The target offers this binder a mixed surface. At its center is a greasy patch built from strands, flanked by loops that add a proline, some small residues and several acidic side chains. Hydrophobic, aromatic and positively charged binder residues could all find partners here.

The target is a DUF397 domain-containing protein from Nocardia, in a family whose name marks it as a domain of unknown function. The binder is a nanobody, a single antibody domain that makes most of its contacts through three loops, CDR1, CDR2 and CDR3. Residues are numbered sequentially along each chain shown.

Target sequence: MMFTGPRRAGRRTSTYSDHGNGCVAVDFLSDSTGSHTALIEVTDTKLTDSPAILFTPAQWSAWQDEVASNELTNTNGCVNVTAAEGTWRVDAVDGTATFLFNETEWRAFRKGVLDNEFAANVAFATS

Starting binder sequence: EVQLVESGGGLVQAGGSLRLSCVASGITDDTYILAWYRQPPGNERDWVATIALELTRYADSVKGRFTVSRDNAKNTLYLQMNSLEPEDTATYYCWDQVNQIWGQGTLVTVSS

In silico complex, binder last:
């Protein structure tokens, strides 16, 4: 069977987001079988044509642990987060994206992480 | 343990084409995020293209002219460069995001 591209589980934001601000947006992309998550895509809803940061499942799990612990060790392999003066700067290690989040946006994302809202074992539509 | 080796660079006249290869050895992970970067003389390394699964993305400066592809059976990443311009002159590097490993680079010189 020819692979025609990954399926998407659907873009979501934290249930703690008020949607009046920007949000960390997360989507899941399937592998070639259409059944398992192969990549996690992160964008910033306040950017019109947001660049996308792509994580492997291992990188995603590691970053969520860093976010949850609030210990920004930056050992996940995909992004570096710098927090200063109410701003969380997320830099993709490949240099293709920089996102800036305020405390409200970051707290909403972290609360979603703590509630396991972004676990990568999602179902993909079979269309 | 992971090594990336680029090849295919050289001198080409403007309007010409060139295909770069990047052979990846030692990769055991099933999921790859692989990219091409380039460093023009005296400048910083700039992103060119990324391939993850079958998703491809390109810097605006190369869209429509460059094509990235991957042969999983050979663990090889390709960059097909068409309609080359002198501004494409650079050392081209292959990058493995997962392992954060760079190749040694291959020089492309585009003469007018």
């Amino acid at each position: 069977m020819m692979f025609t591209g990954p399926r998407r589980a659907g873009r979501r934001t934290s249930t703690y987001s008020d949607h009046g601000n920007g949000c960390v947006a997360v989507d899941f992309l399937s592998d070639s079988t259409g059944s398992h998550t192969a990549l996690i895509e992160v964008t910033d809803t306040k950017l019109t044509d947001s660049p996308a940061i792509l994580f492997t499942p291992a990188q995603w799990s590691a970053w969520q642990d860093e976010v949850a612990s609030n210990e920004l060790t930056n050992t996940n392999g995909c992004v570096n987060v710098t927090a200063a003066e109410g701003t969380w700067r997320v830099d993709a290690v490949d240099g293709t994206a920089t996102f800036l989040f305020n405390e409200t946006e970051w707290r909403a994302f972290r609360k979603g992480v703590l509630d396991n809202e972004f676990a990568a074992n999602v179902a993909f539509a079979t269309s | 343990e992971v090594q990336l080796v680029e090849s295919g660079g050289g001198l080409v006249q403007a309007g010409g084409s060139l295909r770069l290869s990047c052979v990846a050895s030692g990769i055991t992970d099933d999921t790859y995020i692989l990219a091409w970067y380039r460093q023009p003389p005296g400048n910083e390394r700039d992103w060119v293209a990324t391939i993850a699964l079958e998703l491809t993305r390109y810097a605006d400066s190369v869209k429509g002219r460059f094509t990235v592809s991957r042969d999983n059976a050979k663990n090889t990443l390709y960059l097909q460069m068409n309609s080359l311009e002198p501004e494409d002159t650079a050392t081209y590097y292959c990058w493995d995001q997962v392992n954060q490993i760079w190749g040694q680079g291959t020089l492309v010189t585009v003469s007018s």

On the target, Leu29, Ala38, Leu39 and Leu54 form the greasy patch, with Glu41 close by. Pro6 and the basic Arg8 lie in one loop, Asp94 and Thr96 in another, and Gln59 sits in a helix.

In the starting model, the binder's Ile33 (CDR1) and Leu53 (CDR2) covered the patch, while Leu55 (CDR2) rested against target Pro6. Binder Arg57 (CDR2) paired with target Glu41. In CDR3, binder Trp95 lay against target Val93 and Asp94, and binder Gln97 hydrogen-bonded to the backbone of target Leu54 and to target Gln59. Two framework residues of the binder also took part: Tyr37 at target Asp94 and Trp47 at target Thr96.

Nobody made or tested any of these binders: the structures and the binding outcomes are all computed. Each step below altered the running best, meaning the most favored design up to that point.

## Step 1: L55F and Q97I

Two replacements were made together. Binder Leu55, in CDR2, rested against target Pro6. Binder Gln97, in CDR3, hydrogen-bonded to the backbone of target Leu54 and to target Gln59.

The pair was strongly disfavored by the calculation, so the starting design remained the running best. The model gave no reliable placement for Phe55 or Ile97, which leaves no new contacts to interpret. One likely factor is that isoleucine's side chain cannot hydrogen-bond as glutamine's did, but the two changes were not separated.

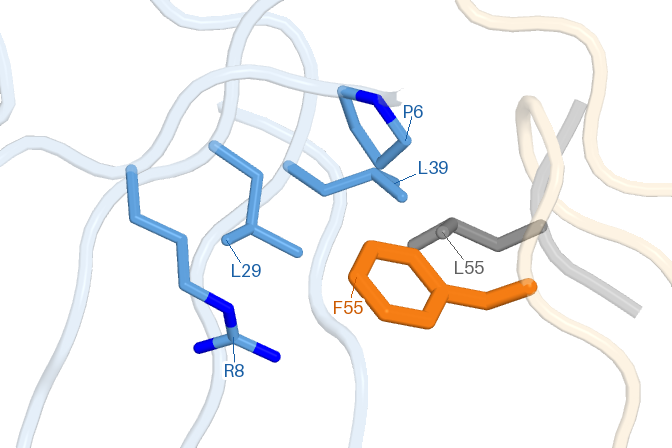
Close-up of L55F, with the old side chain in gray, the new one in orange, and target residues Pro6, Arg8, Leu29 and Leu39 in blue. These views use one predicted model apiece and draw its polar contacts as dashes; the text goes by what most predictions agree on, which may be fewer bonds.

## Step 2: Y32P and Q97R

Binder Tyr32, in CDR1, had no lasting contact with the target. Binder Gln97 still held its hydrogen bonds to the backbone of target Leu54 and to target Gln59.

With both replacements in place, predicted affinity increased plainly, and the double change became the running best. Arg97 kept the hydrogen bond to the backbone of Leu54 and added a salt bridge to target Asp94, while Pro32 touched nothing steadily. Elsewhere, binder Thr31 now met target Leu39, and binder Leu53 met target Asp31. The attraction between arginine and an acidic partner probably helped, though the share owed to Y32P is unknown.

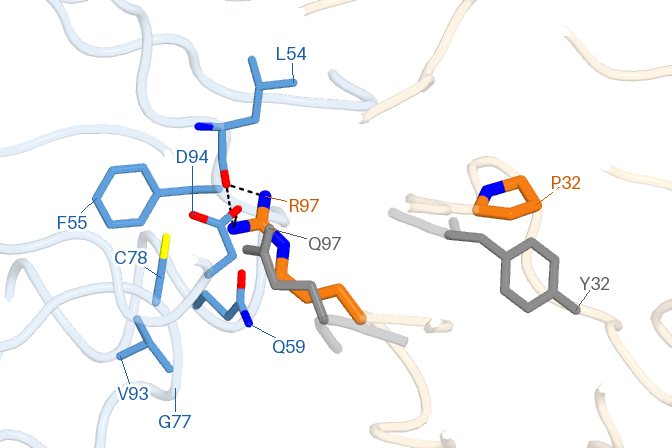
Close-up of Q97R and Y32P, with target residues Leu54, Phe55, Gln59, Gly77, Cys78, Val93 and Asp94.

## Step 3: W95Y

Binder Trp95, in CDR3, lay against target Asp94, the same acidic residue that Arg97 now engaged. The replacement kept an aromatic ring but a smaller one, and added a hydroxyl group.

The modelled interface improved by a large margin, and W95Y was carried forward. Yet Tyr95 showed no lasting contact with the target, so the visible contacts do not explain the gain.

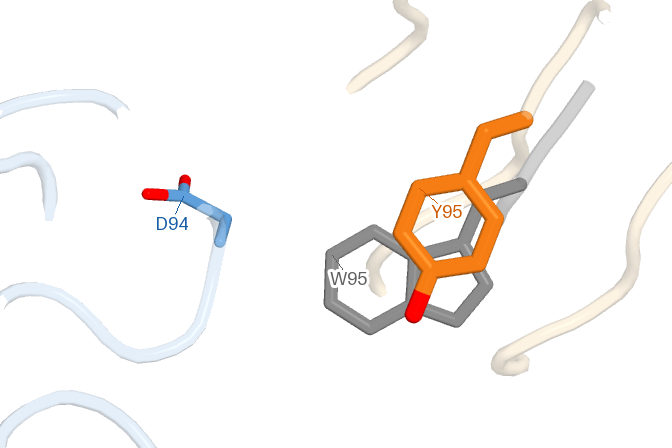
Close-up of W95Y, with target residue Asp94.

## Step 4: L55I and R57T

Both replacements fell in CDR2. Binder Leu55 rested against target Pro6. Binder Arg57 formed a salt bridge with target Glu41, but also sat near target Arg8, which carries the same charge.

This pair was predicted to bind worse, and the running best stayed as it was. Ile55 kept Pro6 and also reached target Leu29, whereas Thr57 had no steady partner. The lost salt bridge is a reasonable suspect, since threonine is uncharged, but this step alone cannot assign the blame.

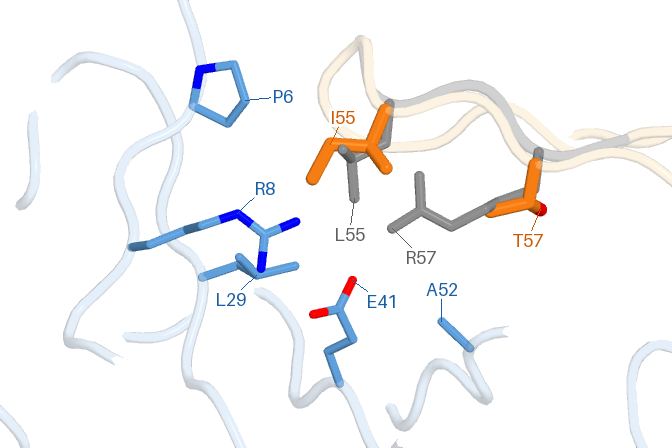
Close-up of L55I and R57T, with target residues Pro6, Arg8, Leu29, Glu41 and Ala52.

## Step 5: L55V and R97F

Binder Leu55 again started against target Pro6. Binder Arg97 had a fuller set of partners: hydrogen bonds to the backbone of target Leu54 and to target Gln59, plus close contact and a salt bridge with target Asp94.

Predicted affinity decreased sharply, and neither replacement was kept. No dependable placement emerged for Val55 or Phe97. Phenylalanine has neither the charge nor the hydrogen-bonding groups of arginine, which may account for part of the loss, but the effect of L55V is mixed in with it.

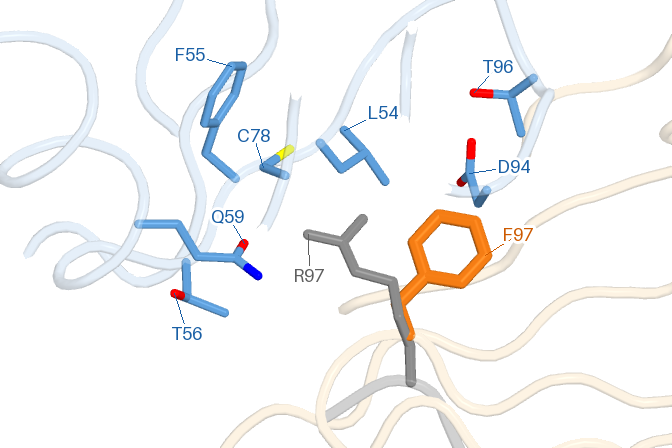
Close-up of R97F, with target residues Leu54, Phe55, Thr56, Gln59, Cys78, Asp94 and Thr96.

## Step 6: R57Y

This step returned to binder position 57 alone. Arg57 still had its salt bridge with target Glu41 and its uneasy closeness to target Arg8.

The replacement was favored by the calculation, a plain gain, and Tyr57 joined the running best. It hydrogen-bonded to Glu41 and lay against target Ala52 and Leu54. Nearby, binder Leu55 gained target Leu29, while binder Leu53 let go of target Pro6. Tyrosine probably suited this spot because it combines a broad aromatic ring with a polar hydroxyl, serving both the greasy surface and the acid.

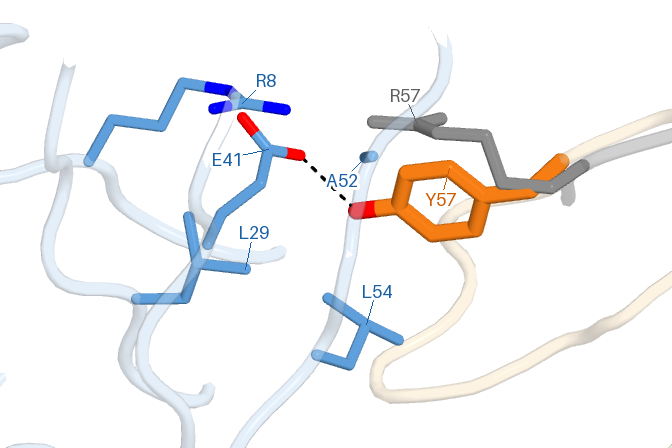
Close-up of R57Y, with target residues Arg8, Leu29, Glu41, Ala52 and Leu54.

## Step 7: T31V

Binder Thr31, in CDR1, lay against target Ala38 and Leu39, on the greasy patch. Valine is similar in size but lacks the hydroxyl.

Predicted binding was essentially unchanged, and Thr31 was retained. Val31 touched the same two target residues. The hydroxyl apparently contributed little here, in keeping with the nonpolar neighbors.

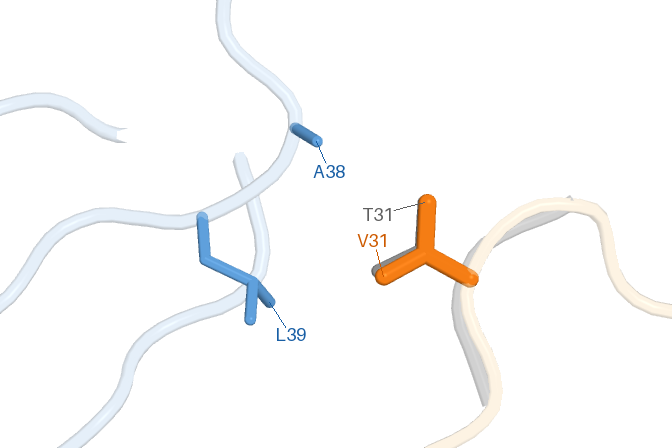
Close-up of T31V, with target residues Ala38 and Leu39.

## Step 8: A52L and E54Q

These two replacements were both in CDR2. Binder Ala52 only grazed target Leu39 and Leu54, and binder Glu54 had equally light contact with target Thr4, Gly5 and Pro6.

The calculation strongly disfavored the combination, and the running best stood. Leu52 did settle against Leu39, and Gln54 against Thr4 and Gly5. Binder Leu53 picked up Pro6, and binder Lys63 hydrogen-bonded to the backbone of target Asp49. In exchange, binder Thr31 lost both Ala38 and Leu39, and Leu53 lost target Leu29. The larger side chain at 52 may have disturbed its neighbors, but the pair was never split.

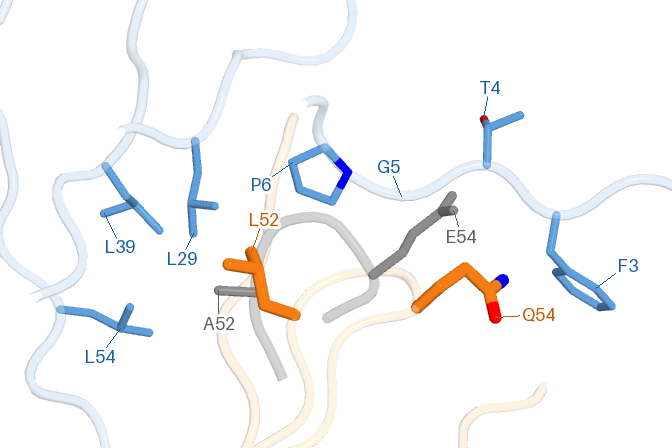
Close-up of E54Q and A52L, with target residues Phe3, Thr4, Gly5, Pro6, Leu29, Leu39 and Leu54.

## Step 9: Y95W

Binder Tyr95, in CDR3, had no steady contact with the target. This replacement restored the tryptophan of the starting design, now with Tyr57 present in CDR2.

Predicted binding came out about the same, so Tyr95 stayed. Trp95 lay against target Asp94, but binder Arg97 no longer did, although its other contacts remained. That exchange may be why nothing was gained overall. The result also tempers Step 3: the large benefit of tyrosine did not reappear as a penalty when it was reversed.

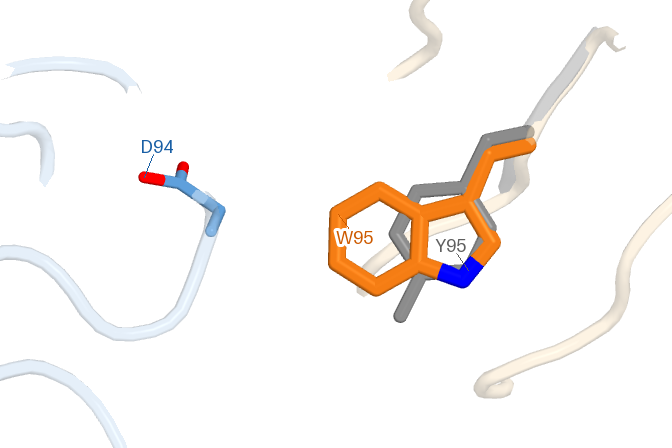
Close-up of Y95W, with target residue Asp94.

## Step 10: Y57N

Binder Tyr57 hydrogen-bonded to target Glu41 and covered target Ala52 and Leu54. Asparagine is also polar, but much smaller and without a ring.

The modelled interface deteriorated badly, and Tyr57 was kept. Asn57 merely brushed Ala52 and Leu54, and the hydrogen bond to Glu41 was gone. Binder Leu55 also lost target Leu29, while binder Leu53 gained target Pro6. Polarity without the ring's size was probably not enough at this position.

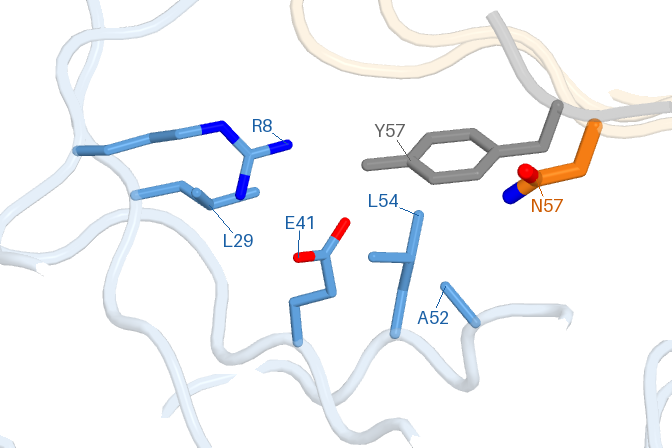
Close-up of Y57N, with target residues Arg8, Leu29, Glu41, Ala52 and Leu54.

## Step 11: T31A

Binder Thr31 was again the starting point, lying against target Ala38 and Leu39. Alanine removes the hydroxyl and a methyl group.

The calculation saw no real difference, and the running best did not change. Ala31 stayed in touch with both target residues, and binder Ile33 gained target Leu54. As with valine, a small side chain seemed sufficient.

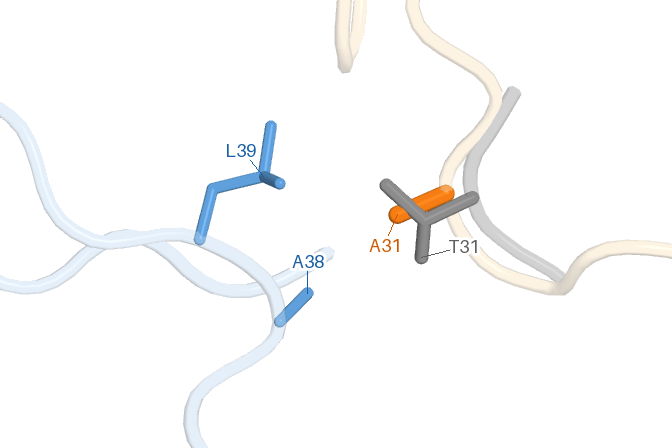
Close-up of T31A, with target residues Ala38 and Leu39.

## Step 12: E54D

Binder Glu54 lightly touched target Thr4, Gly5 and Pro6. Aspartate keeps the negative charge on a shorter side chain.

Predicted affinity neither increased nor decreased to any meaningful degree, and Glu54 remained. Asp54 kept only a faint contact with Pro6. Losing contacts that were already weak would be expected to cost little.

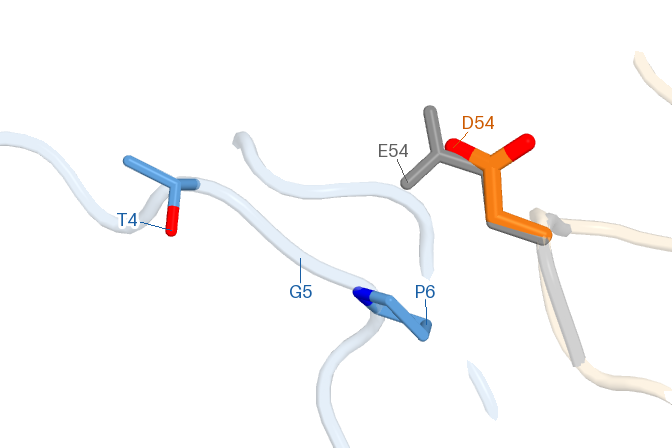
Close-up of E54D, with target residues Thr4, Gly5 and Pro6.

## Step 13: A52W and R97N

Binder Ala52 grazed target Leu39 and Leu54. Binder Arg97 held its salt bridge with target Asp94, along with hydrogen bonds to the backbone of Leu54 and to target Gln59.

The double replacement was predicted to bind worse, and it was set aside. Trp52 spread over target Pro6, Leu29, Ser30, Ala38 and Leu39, and binder Leu53 and Glu54 both reached Pro6. However, binder Thr31 lost Ala38 and Leu39, and Leu53 lost Leu29. Asn97 kept only a hydrogen bond to Asp94. Giving up arginine's charge may have outweighed the new contacts at 52, though the two effects cannot be told apart.

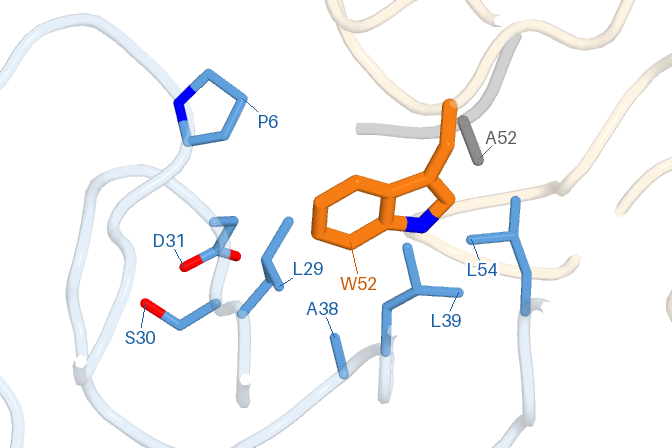
Close-up of A52W, with target residues Pro6, Leu29, Ser30, Asp31, Ala38, Leu39 and Leu54.

## Step 14: L53Y

Binder Leu53, in CDR2, sat at the heart of the interface, touching target Leu29, Ser30, Asp31, Ala38 and Leu39. Tyrosine is bulkier and carries a polar group.

Predicted binding was greatly reduced, and Leu53 stayed. Tyr53 kept Asp31 and Ala38 and gained Pro6, but lost Leu29, Ser30 and Leu39. A larger, partly polar side chain probably matched this greasy site less well.

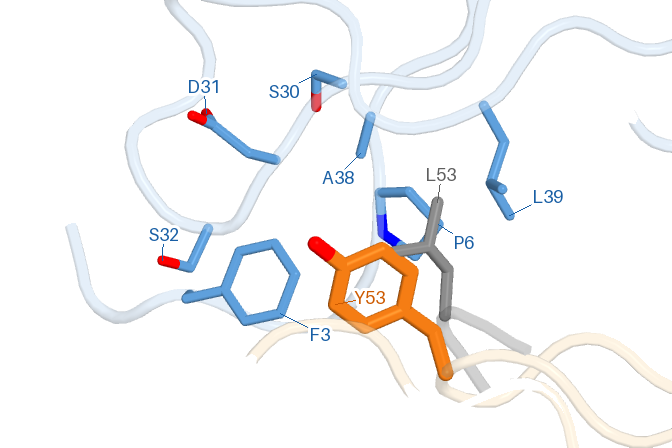
Close-up of L53Y, with target residues Phe3, Pro6, Ser30, Asp31, Ser32, Ala38 and Leu39.

## Step 15: Y57A

Binder Tyr57 still joined target Glu41 by a hydrogen bond and lay against target Ala52 and Leu54. Alanine strips away both the ring and the hydroxyl.

The replacement was heavily disfavored by the calculation, leaving the running best in place. Ala57 had no steady contact with the target. As with asparagine, binder Leu55 lost target Leu29 and binder Leu53 gained target Pro6. A methyl group was likely too small to cover this surface.

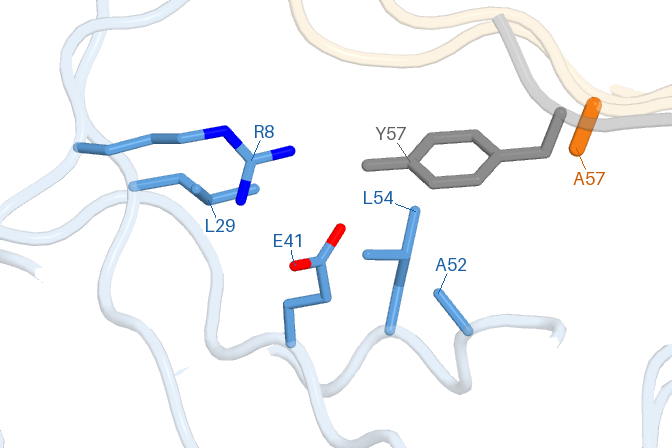
Close-up of Y57A, with target residues Arg8, Leu29, Glu41, Ala52 and Leu54.

## Step 16: L53I

Binder Leu53 again began with target Leu29, Ser30, Asp31, Ala38 and Leu39. Isoleucine has the same size and greasy character, but branches differently.

The predicted strength of binding held level, and Leu53 was retained. Ile53 kept Leu29, Ser30 and Leu39, gained Pro6, and gave up Asp31 and Ala38. Similar size and hydrophobicity probably explain why this swap was tolerated.

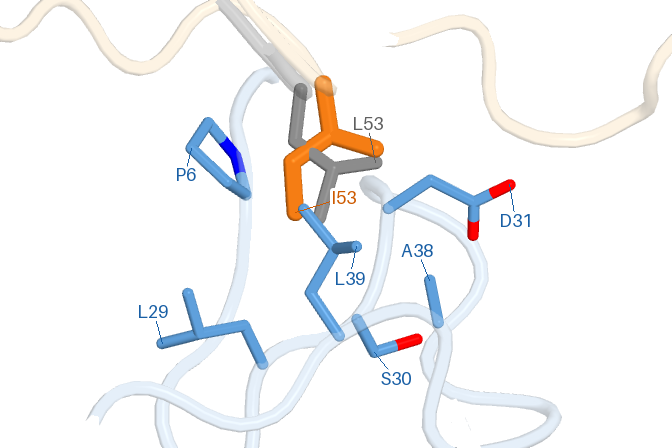
Close-up of L53I, with target residues Pro6, Leu29, Ser30, Asp31, Ala38 and Leu39.

## Step 17: L55I

Binder Leu55, in CDR2, rested against target Pro6 and Leu29. Here the isoleucine seen in Step 4 was tried alone.

Predicted binding was unchanged within the calculation's resolution, so Leu55 stayed. Ile55 met the same two target residues, as its similar size and hydrophobicity would suggest. This makes R57T the likelier source of the loss in Step 4, although position 57 held a different residue by now.

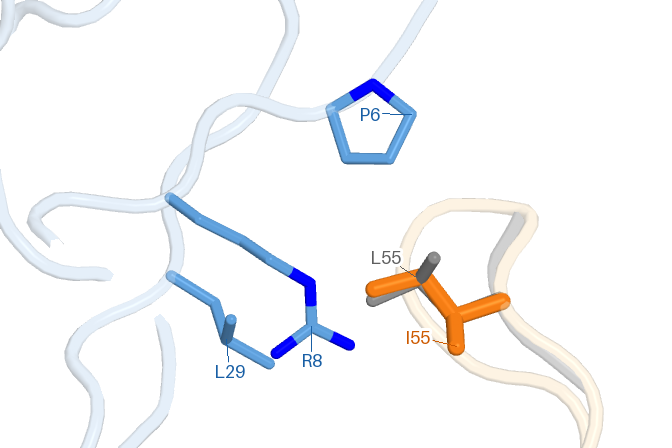
Close-up of L55I, with target residues Pro6, Arg8 and Leu29.

## The overall best design

The overall best was the design reached at Step 6, carrying Y32P, R57Y, W95Y and Q97R. It was predicted to bind far better than the starting design.

Final binder sequence: EVQLVESGGGLVQAGGSLRLSCVASGITDDTPILAWYRQPPGNERDWVATIALELTYYADSVKGRFTVSRDNAKNTLYLQMNSLEPEDTATYYCYDRVNQIWGQGTLVTVSS

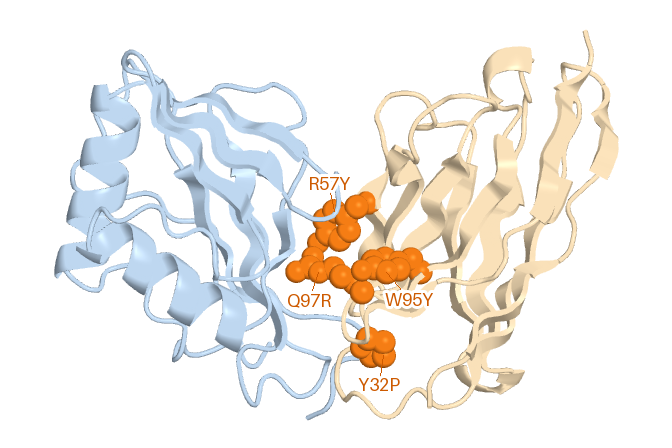
The whole final complex, with the target in pale blue, the binder in pale orange, and the side chains that differ from the start as orange spheres.

## What this target wants from a binder

The clearest lesson concerns binder position 57. The predictions favor tyrosine, which can cover target Ala52 and Leu54 while hydrogen-bonding to Glu41. Arginine was workable but less favored, and asparagine and alanine, each tested alone, were much worse. Small side chains are best avoided here.

Binder position 53 needs a compact greasy residue against the patch around target Leu29 and Leu39. Leucine and isoleucine were predicted to be equivalent, while tyrosine was costly. Position 55, facing target Pro6 and Leu29, also accepts either leucine or isoleucine. Phenylalanine and valine appeared there only in poor pairs, so their own effects remain open.

At position 97, the predictions lean toward arginine, whose charge suits target Asp94 and whose side chain can also hydrogen-bond to the backbone of Leu54 and to Gln59. Isoleucine, phenylalanine and asparagine all featured in disfavored designs. Every change at this position came with another, however, so the preference is likely rather than proven.

Position 31 tolerates threonine, valine or alanine against target Ala38 and Leu39. Position 54 accepts glutamate or aspartate, with little contact at stake. Enlarging position 52 is a risk: leucine and tryptophan both came with lost contacts at neighboring residues, though never as single changes. At position 95, tyrosine was strongly favored once, yet tryptophan later scored as its equal, so the choice may depend on the surrounding residues.

Overall, the predictions favor compact greasy side chains over the central patch, a tyrosine beside Glu41, and a positive charge facing Asp94. They also caution that new contacts do not guarantee a better interface when neighboring residues lose theirs.